Student: The target is an exonuclease domain-containing protein from Euteleostomi, possibly just one domain of it.

Target sequence: SRGSRDHEEEMVGVGPDGEESILARVSLVNKFGKCIYDKYVKPTEKVTDYRTAVSGIRPEDIKDGEPADKPLHPSPTS

Starting minibinder: PPSLREIEENIPNAFEILLRETGSPRRALERIVYYIRRMRREGKYSEAAELAPRGLDEAIRYGYKDIIRDILEAAQQ

Predicted starting complex, target first:
Amino acid sequence: SRGSRDHEEEMVGVGPDGEESILARVSLVNKFGKCIYDKYVKPTEKVTDYRTAVSGIRPEDIKDGEPADKPLHPSPTS
Amino acid sequence: PPSLREIEENIPNAFEILLRETGSPRRALERIVYYIRRMRREGKYSEAAELAPRGLDEAIRYGYKDIIRDILEAAQQ
Repeated sequence: SRGSRDHEEEMVGVGPDGEESILARVSLVNKFGKCIYDKYVKPTEKVTDYRTAVSGIRPEDIKDGEPADKPLHPSPTS
Repeated sequence: PPSLREIEENIPNAFEILLRETGSPRRALERIVYYIRRMRREGKYSEAAELAPRGLDEAIRYGYKDIIRDILEAAQQ
């Protein structure tokens, strides 16, 4: 049953004690079991606990991750 | 607003189209969630599966965690 999940969000720890969470991986599987999205997300804060035993994420997985926290394109200034 | 067919025929450009229409990355992505949901309600599963990765890329770039979750949930319905 657990192996039939359609999507997953994996978190890593940030902050001085590593207890705050930020998103580090997003995946999506279609109804046929095919993975149609699987990307590591580059953290916007320093990672202090990768939580690898639970998350499966290692430092090398994230350093080339998909960028997040790019400057917002301004909403129309109208 | 663009029709469902216009979005279906232009999935790689859907975010750009909706950004022009709304003037707001957040609103454009909220529209993408709407189109994914509508596609699935109408049995257009391949189209929804093609649109969802495009929305996820943009939602991640802008850091909209609520929209990331909305897209993931919508793509499963």

Tutor: All structures and binding effects here are predicted by a model, and none should be taken as an experimental finding.

Student: Could R61K+K65M weaken the binder's interaction with the target?

Tutor: Unlikely; it is predicted to strengthen it. On binder helix 5, K65 has no stable contact, whereas M65 rests against target L23 and L72. On helix 4, K61 keeps the backbone hydrogen bond that R61 makes with target D69. Methionine plausibly suits those greasy leucines better than lysine does, though neither swap is tested alone. This candidate becomes the parent, the design that further swaps build on.

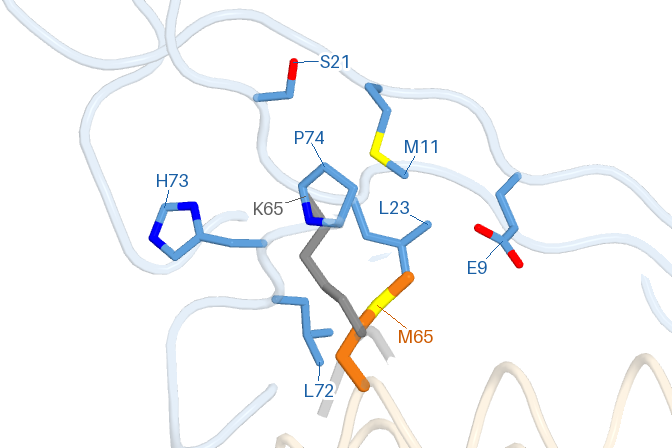
K65M near target L23, L72 and P74, with the old side chain gray, the new one orange and target residues blue. Each close-up shows one of several predicted models, with close polar atoms joined by dashes; the discussion ignores those that don't recur across predictions.

Student: Tell me what A52W+D57L does to affinity.

Tutor: It lowers predicted affinity sharply, leaving no reliable pose. On helix 4, A52 only grazes target L28, while D57 hydrogen-bonds to target Y37 and forms a salt bridge with K39. Tryptophan may be too bulky, and leucine cannot make those polar contacts. The parent stays.

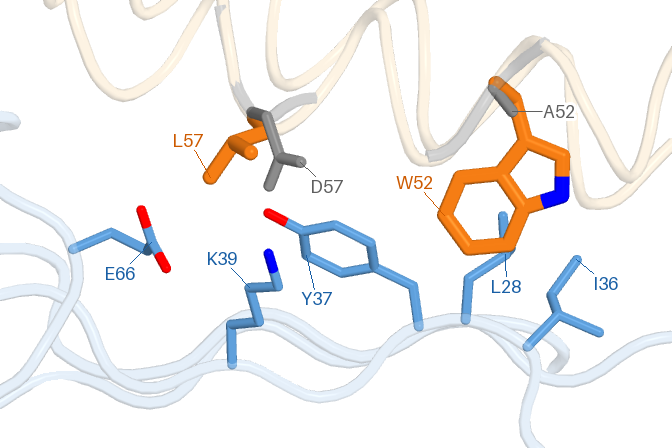
A52W+D57L overlaid on the parent's pose, near target L28, Y37 and K39.

Student: Is I11V deleterious to binding?

Tutor: No, it is predicted to be about neutral. Neither side chain at this binder loop position holds a contact with the target. Binder Y45 picks up packing against target K31, without evident benefit, so I11 remains.

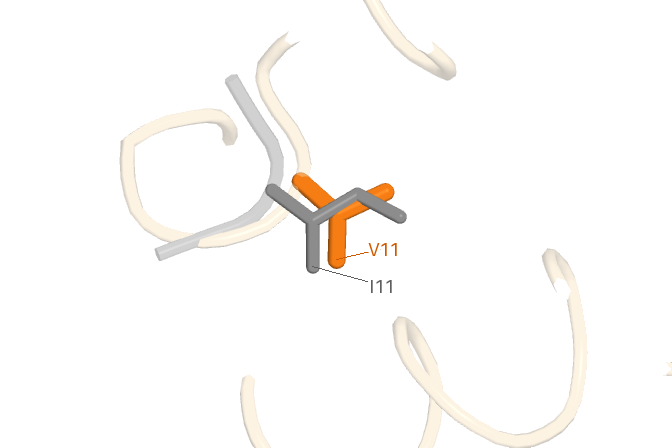
I11V, with no target residue close enough to be drawn.

Student: Is L56R+D57T expected to keep, gain or lose binding?

Tutor: It is expected to lose a great deal, and its placement on the target becomes uncertain. Binder L56 sits against target V26 and Y37, a nonpolar surface that probably accommodates arginine poorly. Threonine also removes the charge at 57, so the blame cannot be assigned. Both swaps are dropped.

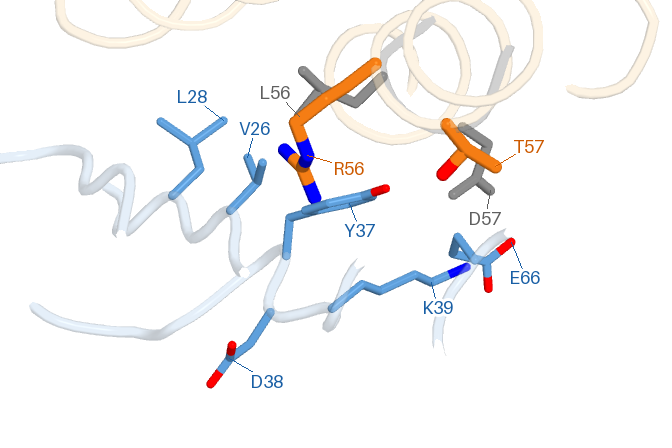
L56R+D57T overlaid on the parent's pose, near target V26, Y37 and K39.

Student: Indicate whether D57N+L72E raises, lowers or preserves binding.

Tutor: It greatly lowers modelled binding, again without a trustworthy pose. Binder L72, on helix 5, touches target H7, E9, V26 and L28. Glutamate would put a negative charge beside both hydrophobic residues and an acid, while asparagine gives up the salt bridge at 57. The parent is unchanged.

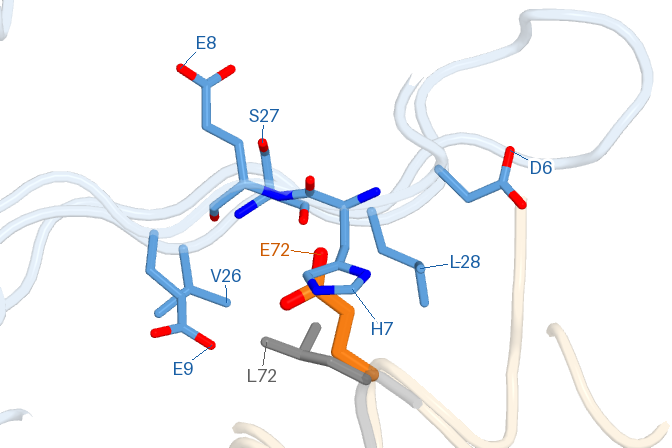
L72E overlaid on the parent's pose, near target E9, V26 and L28.

Student: Could D57E+Y64Q weaken the interaction?

Tutor: Unlikely; the model says it should strengthen it. The contacts do not explain why. E57 loses the bonds to target Y37 and K39 and remains near the like-charged E66, while the binder's loop residue Q64 brushes target K70 and L72 just as tyrosine does. Those aspartate bonds appear dispensable, and this is the new parent.

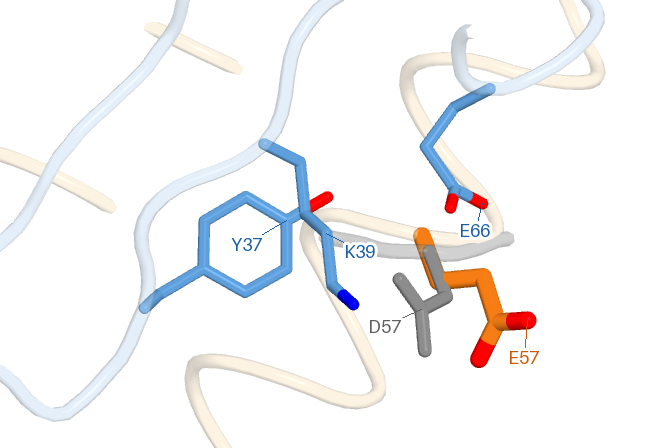
D57E beside target Y37, K39 and E66.

Student: What does R69F+Q77N do to affinity?

Tutor: It lowers it substantially in the prediction. On helix 5, F69 still leans on target E9 but cannot form arginine's salt bridge with it. At the binder's tail, Q77 has a backbone hydrogen bond to target K31, whereas N77 merely skims S4. Either loss could matter, and neither swap is kept.

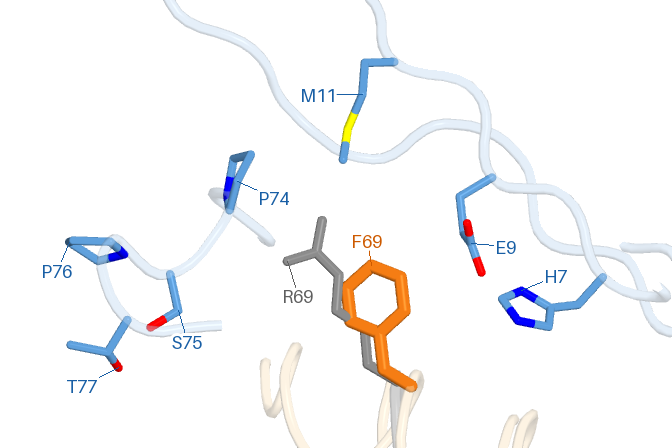
R69F near target E9, M11 and P74.

Student: Is L72Q deleterious?

Tutor: Yes, it is predicted to weaken binding. Binder Q72 hydrogen-bonds to the backbone of target E8 and S27 and still touches L28, but gives up leucine's packing on H7, E9 and V26. The new bonds apparently do not repay the lost nonpolar contact, so leucine stays.

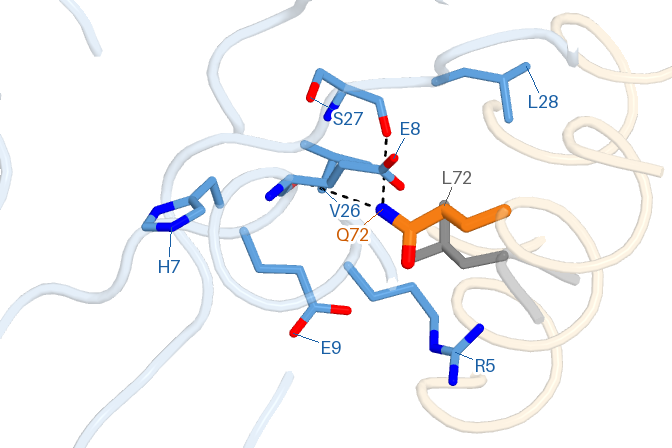
L72Q among target E8, V26, S27 and L28.

Student: Should P53A keep, gain or lose binding?

Tutor: It is likely to lose a lot. Within helix 4, P53 lies against the ring of target Y37, whereas alanine hardly reaches Y37 or I36. Alanine is usually the better helix former, so I infer that proline's fit against the aromatic ring, or the shape it gives the helix, matters more. Proline is retained.

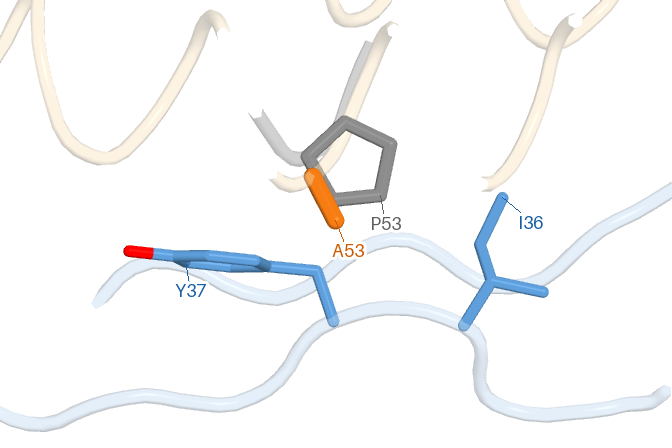
P53A beside target I36 and Y37.

Student: Does G63A+I68E+Q77F raise, lower or preserve binding?

Tutor: It lowers predicted binding severely, with no dependable pose. Binder I68 on helix 5 packs against target L72, an unpromising neighbor for glutamate. G63 sits in a loop lightly touching target K70, P71 and L72, and may need glycine's flexibility. F77 also adds bulk at the tail, near target K31. The causes cannot be separated, and the parent stands.

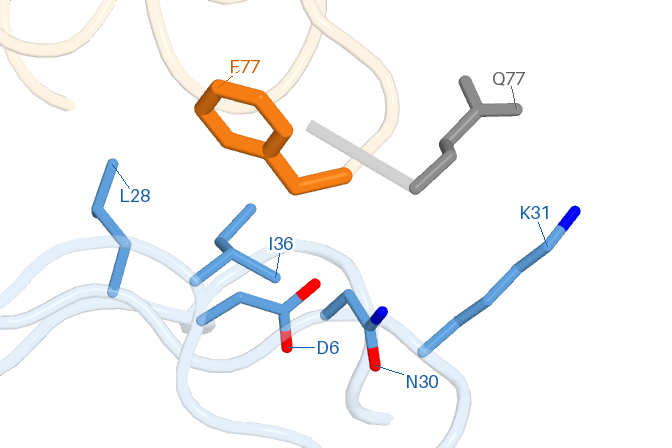
Q77F near target L28, N30 and K31.

Student: Could A52F+E57D+I60L weaken the interaction?

Tutor: Yes, it likely weakens it greatly, and the model cannot settle on a pose. Earlier parents tolerate D57, which points toward the other swaps. Phenylalanine may crowd target L28, and leucine may not reproduce the fit of I60, on helix 4, against target Y37 and V41. None is carried forward.

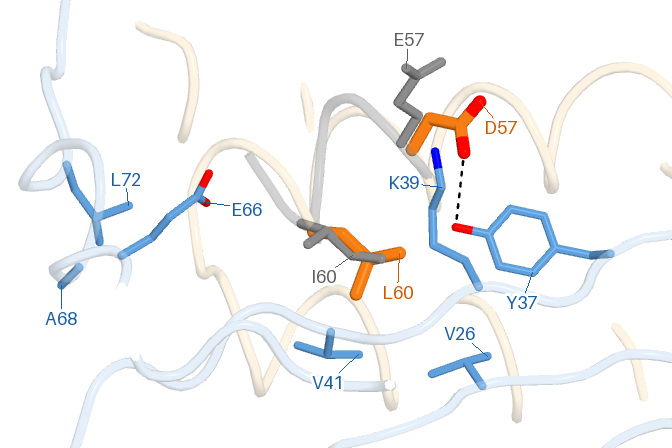
I60L and E57D near target Y37, V41 and E66.

Student: Tell me what R40M does to affinity.

Tutor: It raises the predicted affinity. R40 on helix 3 has no lasting contact, and M40 only just reaches target K31, so removing a positive charge near that lysine may be what helps. Binder Y45, A49 and L56 also gain packing on target F32, I36 and L28 respectively, although binder L72 and Q76 lose some around target D6, H7 and E9. This becomes the parent.

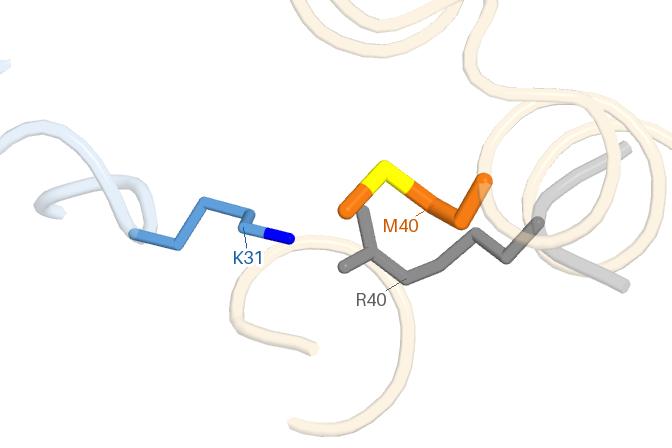
R40M beside target K31.

Student: Is L56V+I68V+L72A deleterious?

Tutor: Yes, strongly so in the model. Each swap shrinks a hydrophobic side chain. V56 keeps target Y37 but loses V26 and L28, V68 scarcely reaches target V26, and A72 leaves V26 and L28 for D6 and H7. Together they seem to uncover the target's hydrophobic strands, so the larger residues stay.

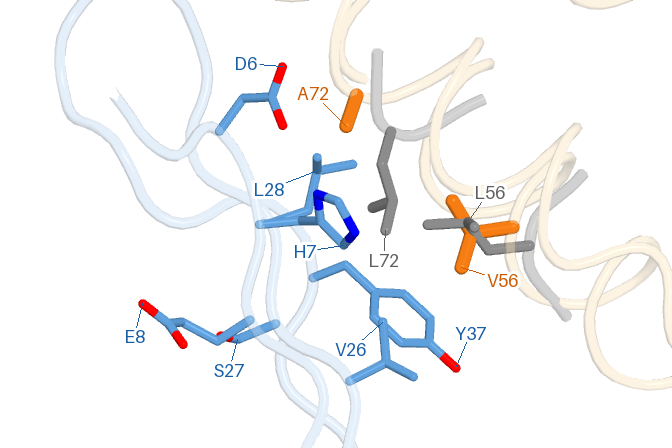
L72A and L56V near target V26, L28 and Y37.

Student: Is P53V+Q76L expected to keep, gain or lose binding?

Tutor: It is expected to lose heavily. V53 contacts target I36 and Y37, but the binder's nearby Y45, A49 and L56 all shed packing. On helix 5, L76 touches target E8 without glutamine's hydrogen bond and no longer reaches L28. A shifted helix 4 or the missing bond could be responsible. The parent holds.

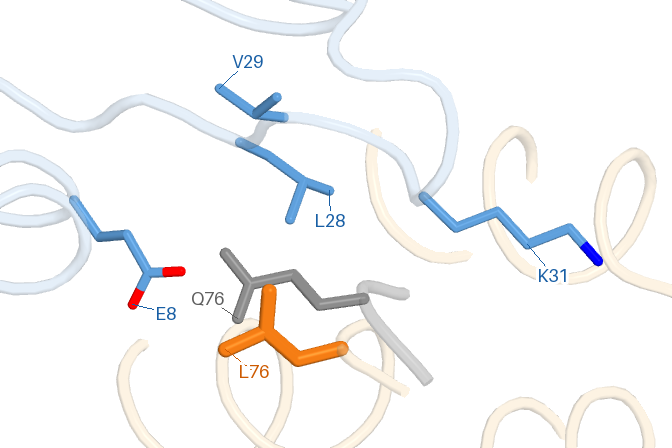
Q76L near target E8, L28 and K31.

Student: Indicate whether A52G+Y62F+L72I raises, lowers or preserves binding.

Tutor: It lowers computed binding. Binder I72 keeps target E8 but loses V26 and L28, suggesting that leucine's shape matters as well as its greasiness. G52 loses a faint contact with target L28 and may loosen helix 4, while F62 grazes target D69 and K70 as tyrosine does. This candidate is set aside.

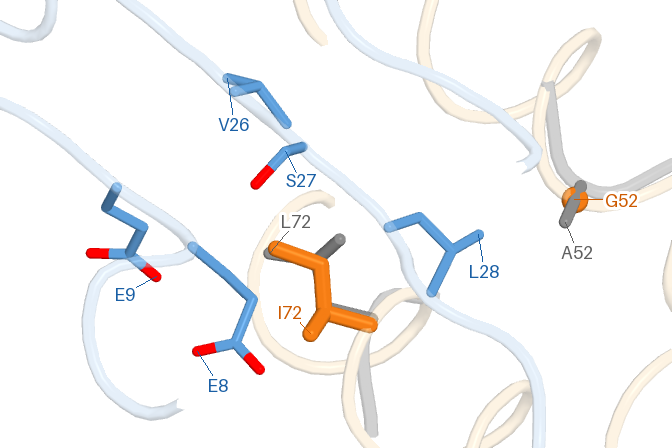
L72I and A52G near target E8, V26 and L28.

Student: Could Y45W+E57H+Q76R weaken the interaction?

Tutor: Unlikely; it should strengthen it, going by the prediction. H57 replaces a like-charge pairing with a hydrogen bond to target E66. R76 trades a hydrogen bond to target E8 for a salt bridge and adds a backbone bond to K31, despite lying against the positive R5. W45 on helix 4 keeps the packing on target K31 and F32, without tyrosine's hydrogen bond. Better pairing with the target's acids is a plausible reason, though no swap is isolated. All three enter the parent.

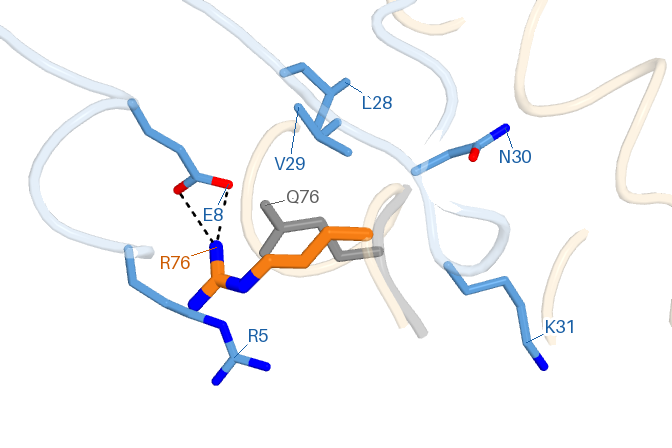
Q76R near target R5, E8 and K31.

Student: What does P53Y+I60L do to affinity?

Tutor: It cuts predicted affinity sharply. Y53 still meets target I36 and Y37, and L60 keeps Y37 and V41 but loses V26. Binder L56 also comes away from target V26 and L28. The bigger ring or the different branching may unseat helix 4, so P53 and I60 remain.

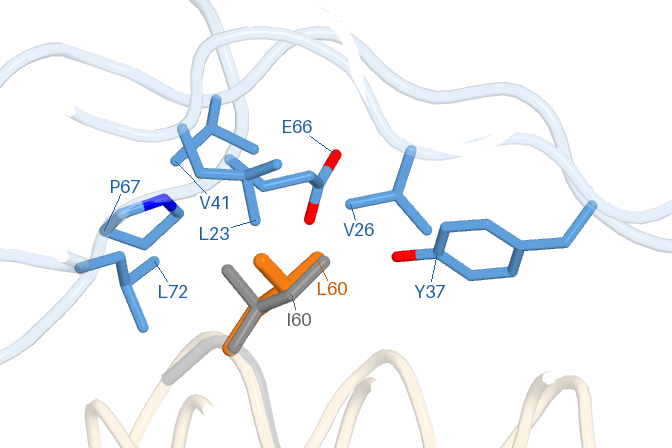
I60L among target V26, Y37 and V41.

Student: Is A49V+H57L+R69Y deleterious?

Tutor: Yes, it is predicted to be very damaging. L57 and Y69 still touch target E66 and E9 respectively, but the hydrogen bond and salt bridge are gone. V49 stays on target I36, while binder W45 loses target K31 and F32. Lost polar pairing and crowding at 49 are both possible causes, and the parent is kept.

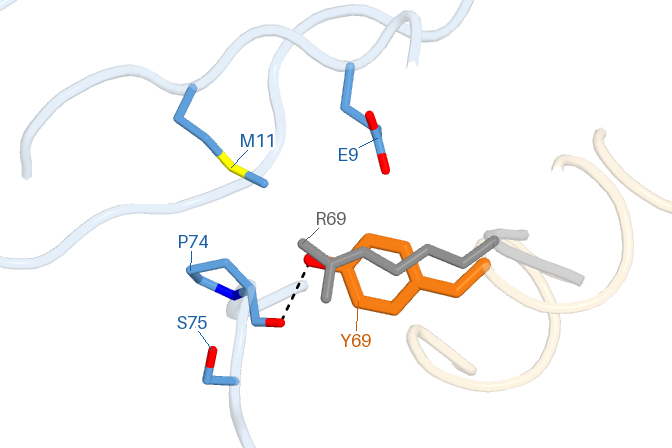
R69Y near target E9 and P74.

Student: Should L72Y keep, gain or lose binding?

Tutor: It is likely to lose binding. Binder Y72 adds a hydrogen bond to target E9 and keeps E8 and L28, but loses V26, and binder R76 loses its backbone bond to target K31. As with glutamine, an extra polar bond seems a poor exchange for leucine's fit. The parent stays.

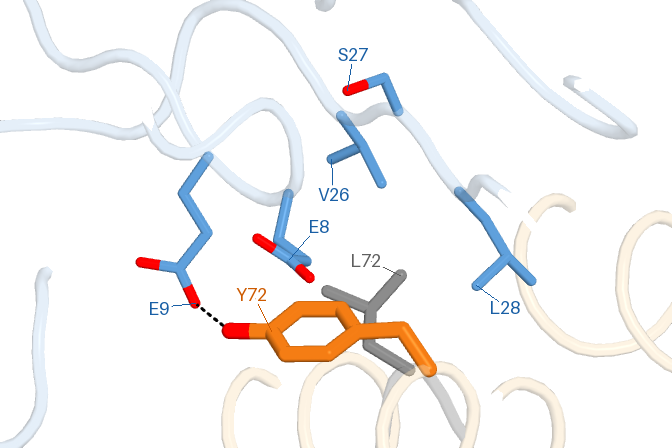
L72Y among target E9, V26 and L28.

Student: Which design is best overall?

Tutor: The one carrying R40M+Y45W+D57H+R61K+Y64Q+K65M+Q76R relative to the start. It is predicted to bind far better than the starting design, with a confidently modelled interface.

Final sequence: PPSLREIEENIPNAFEILLRETGSPRRALERIVYYIRRMMREGKWSEAAELAPRGLHEAIKYGQMDIIRDILEAARQ

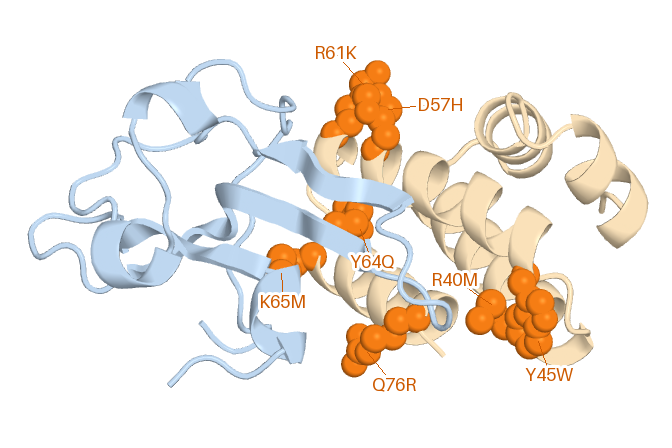
The final complex, with the target pale blue, the binder pale orange and side chains that differ from the start shown as orange spheres.

Student: What does this target want from a binder?

Tutor: The predictions favor closely fitted hydrophobic side chains from helices 4 and 5. Binder L56, I60, I68, L72 and A75 cover the patch formed by target V26, L28, Y37 and V41, with A49 and P53 against I36 and Y37. Single swaps give the clearest support to proline at 53 and leucine at 72. Binder M65 extends the packing to target L23 and L72, and an aromatic residue at 45 covers target K31 and F32.

Around the edge, the predictions favor partners for the target's acids: histidine at 57 for E66, arginine at 69 for E9 and arginine at 76 for E8, though the evidence comes from combined swaps. Methionine is preferred to arginine at 40, near target K31.

They disfavor charged or smaller residues in the hydrophobic center, bulky rings at 52 or 53, leucine at 60, and hydrophobic replacements for the polar edge contacts, again mostly in combination. At 72, they consistently favor keeping the packing on target V26 over gaining a hydrogen bond.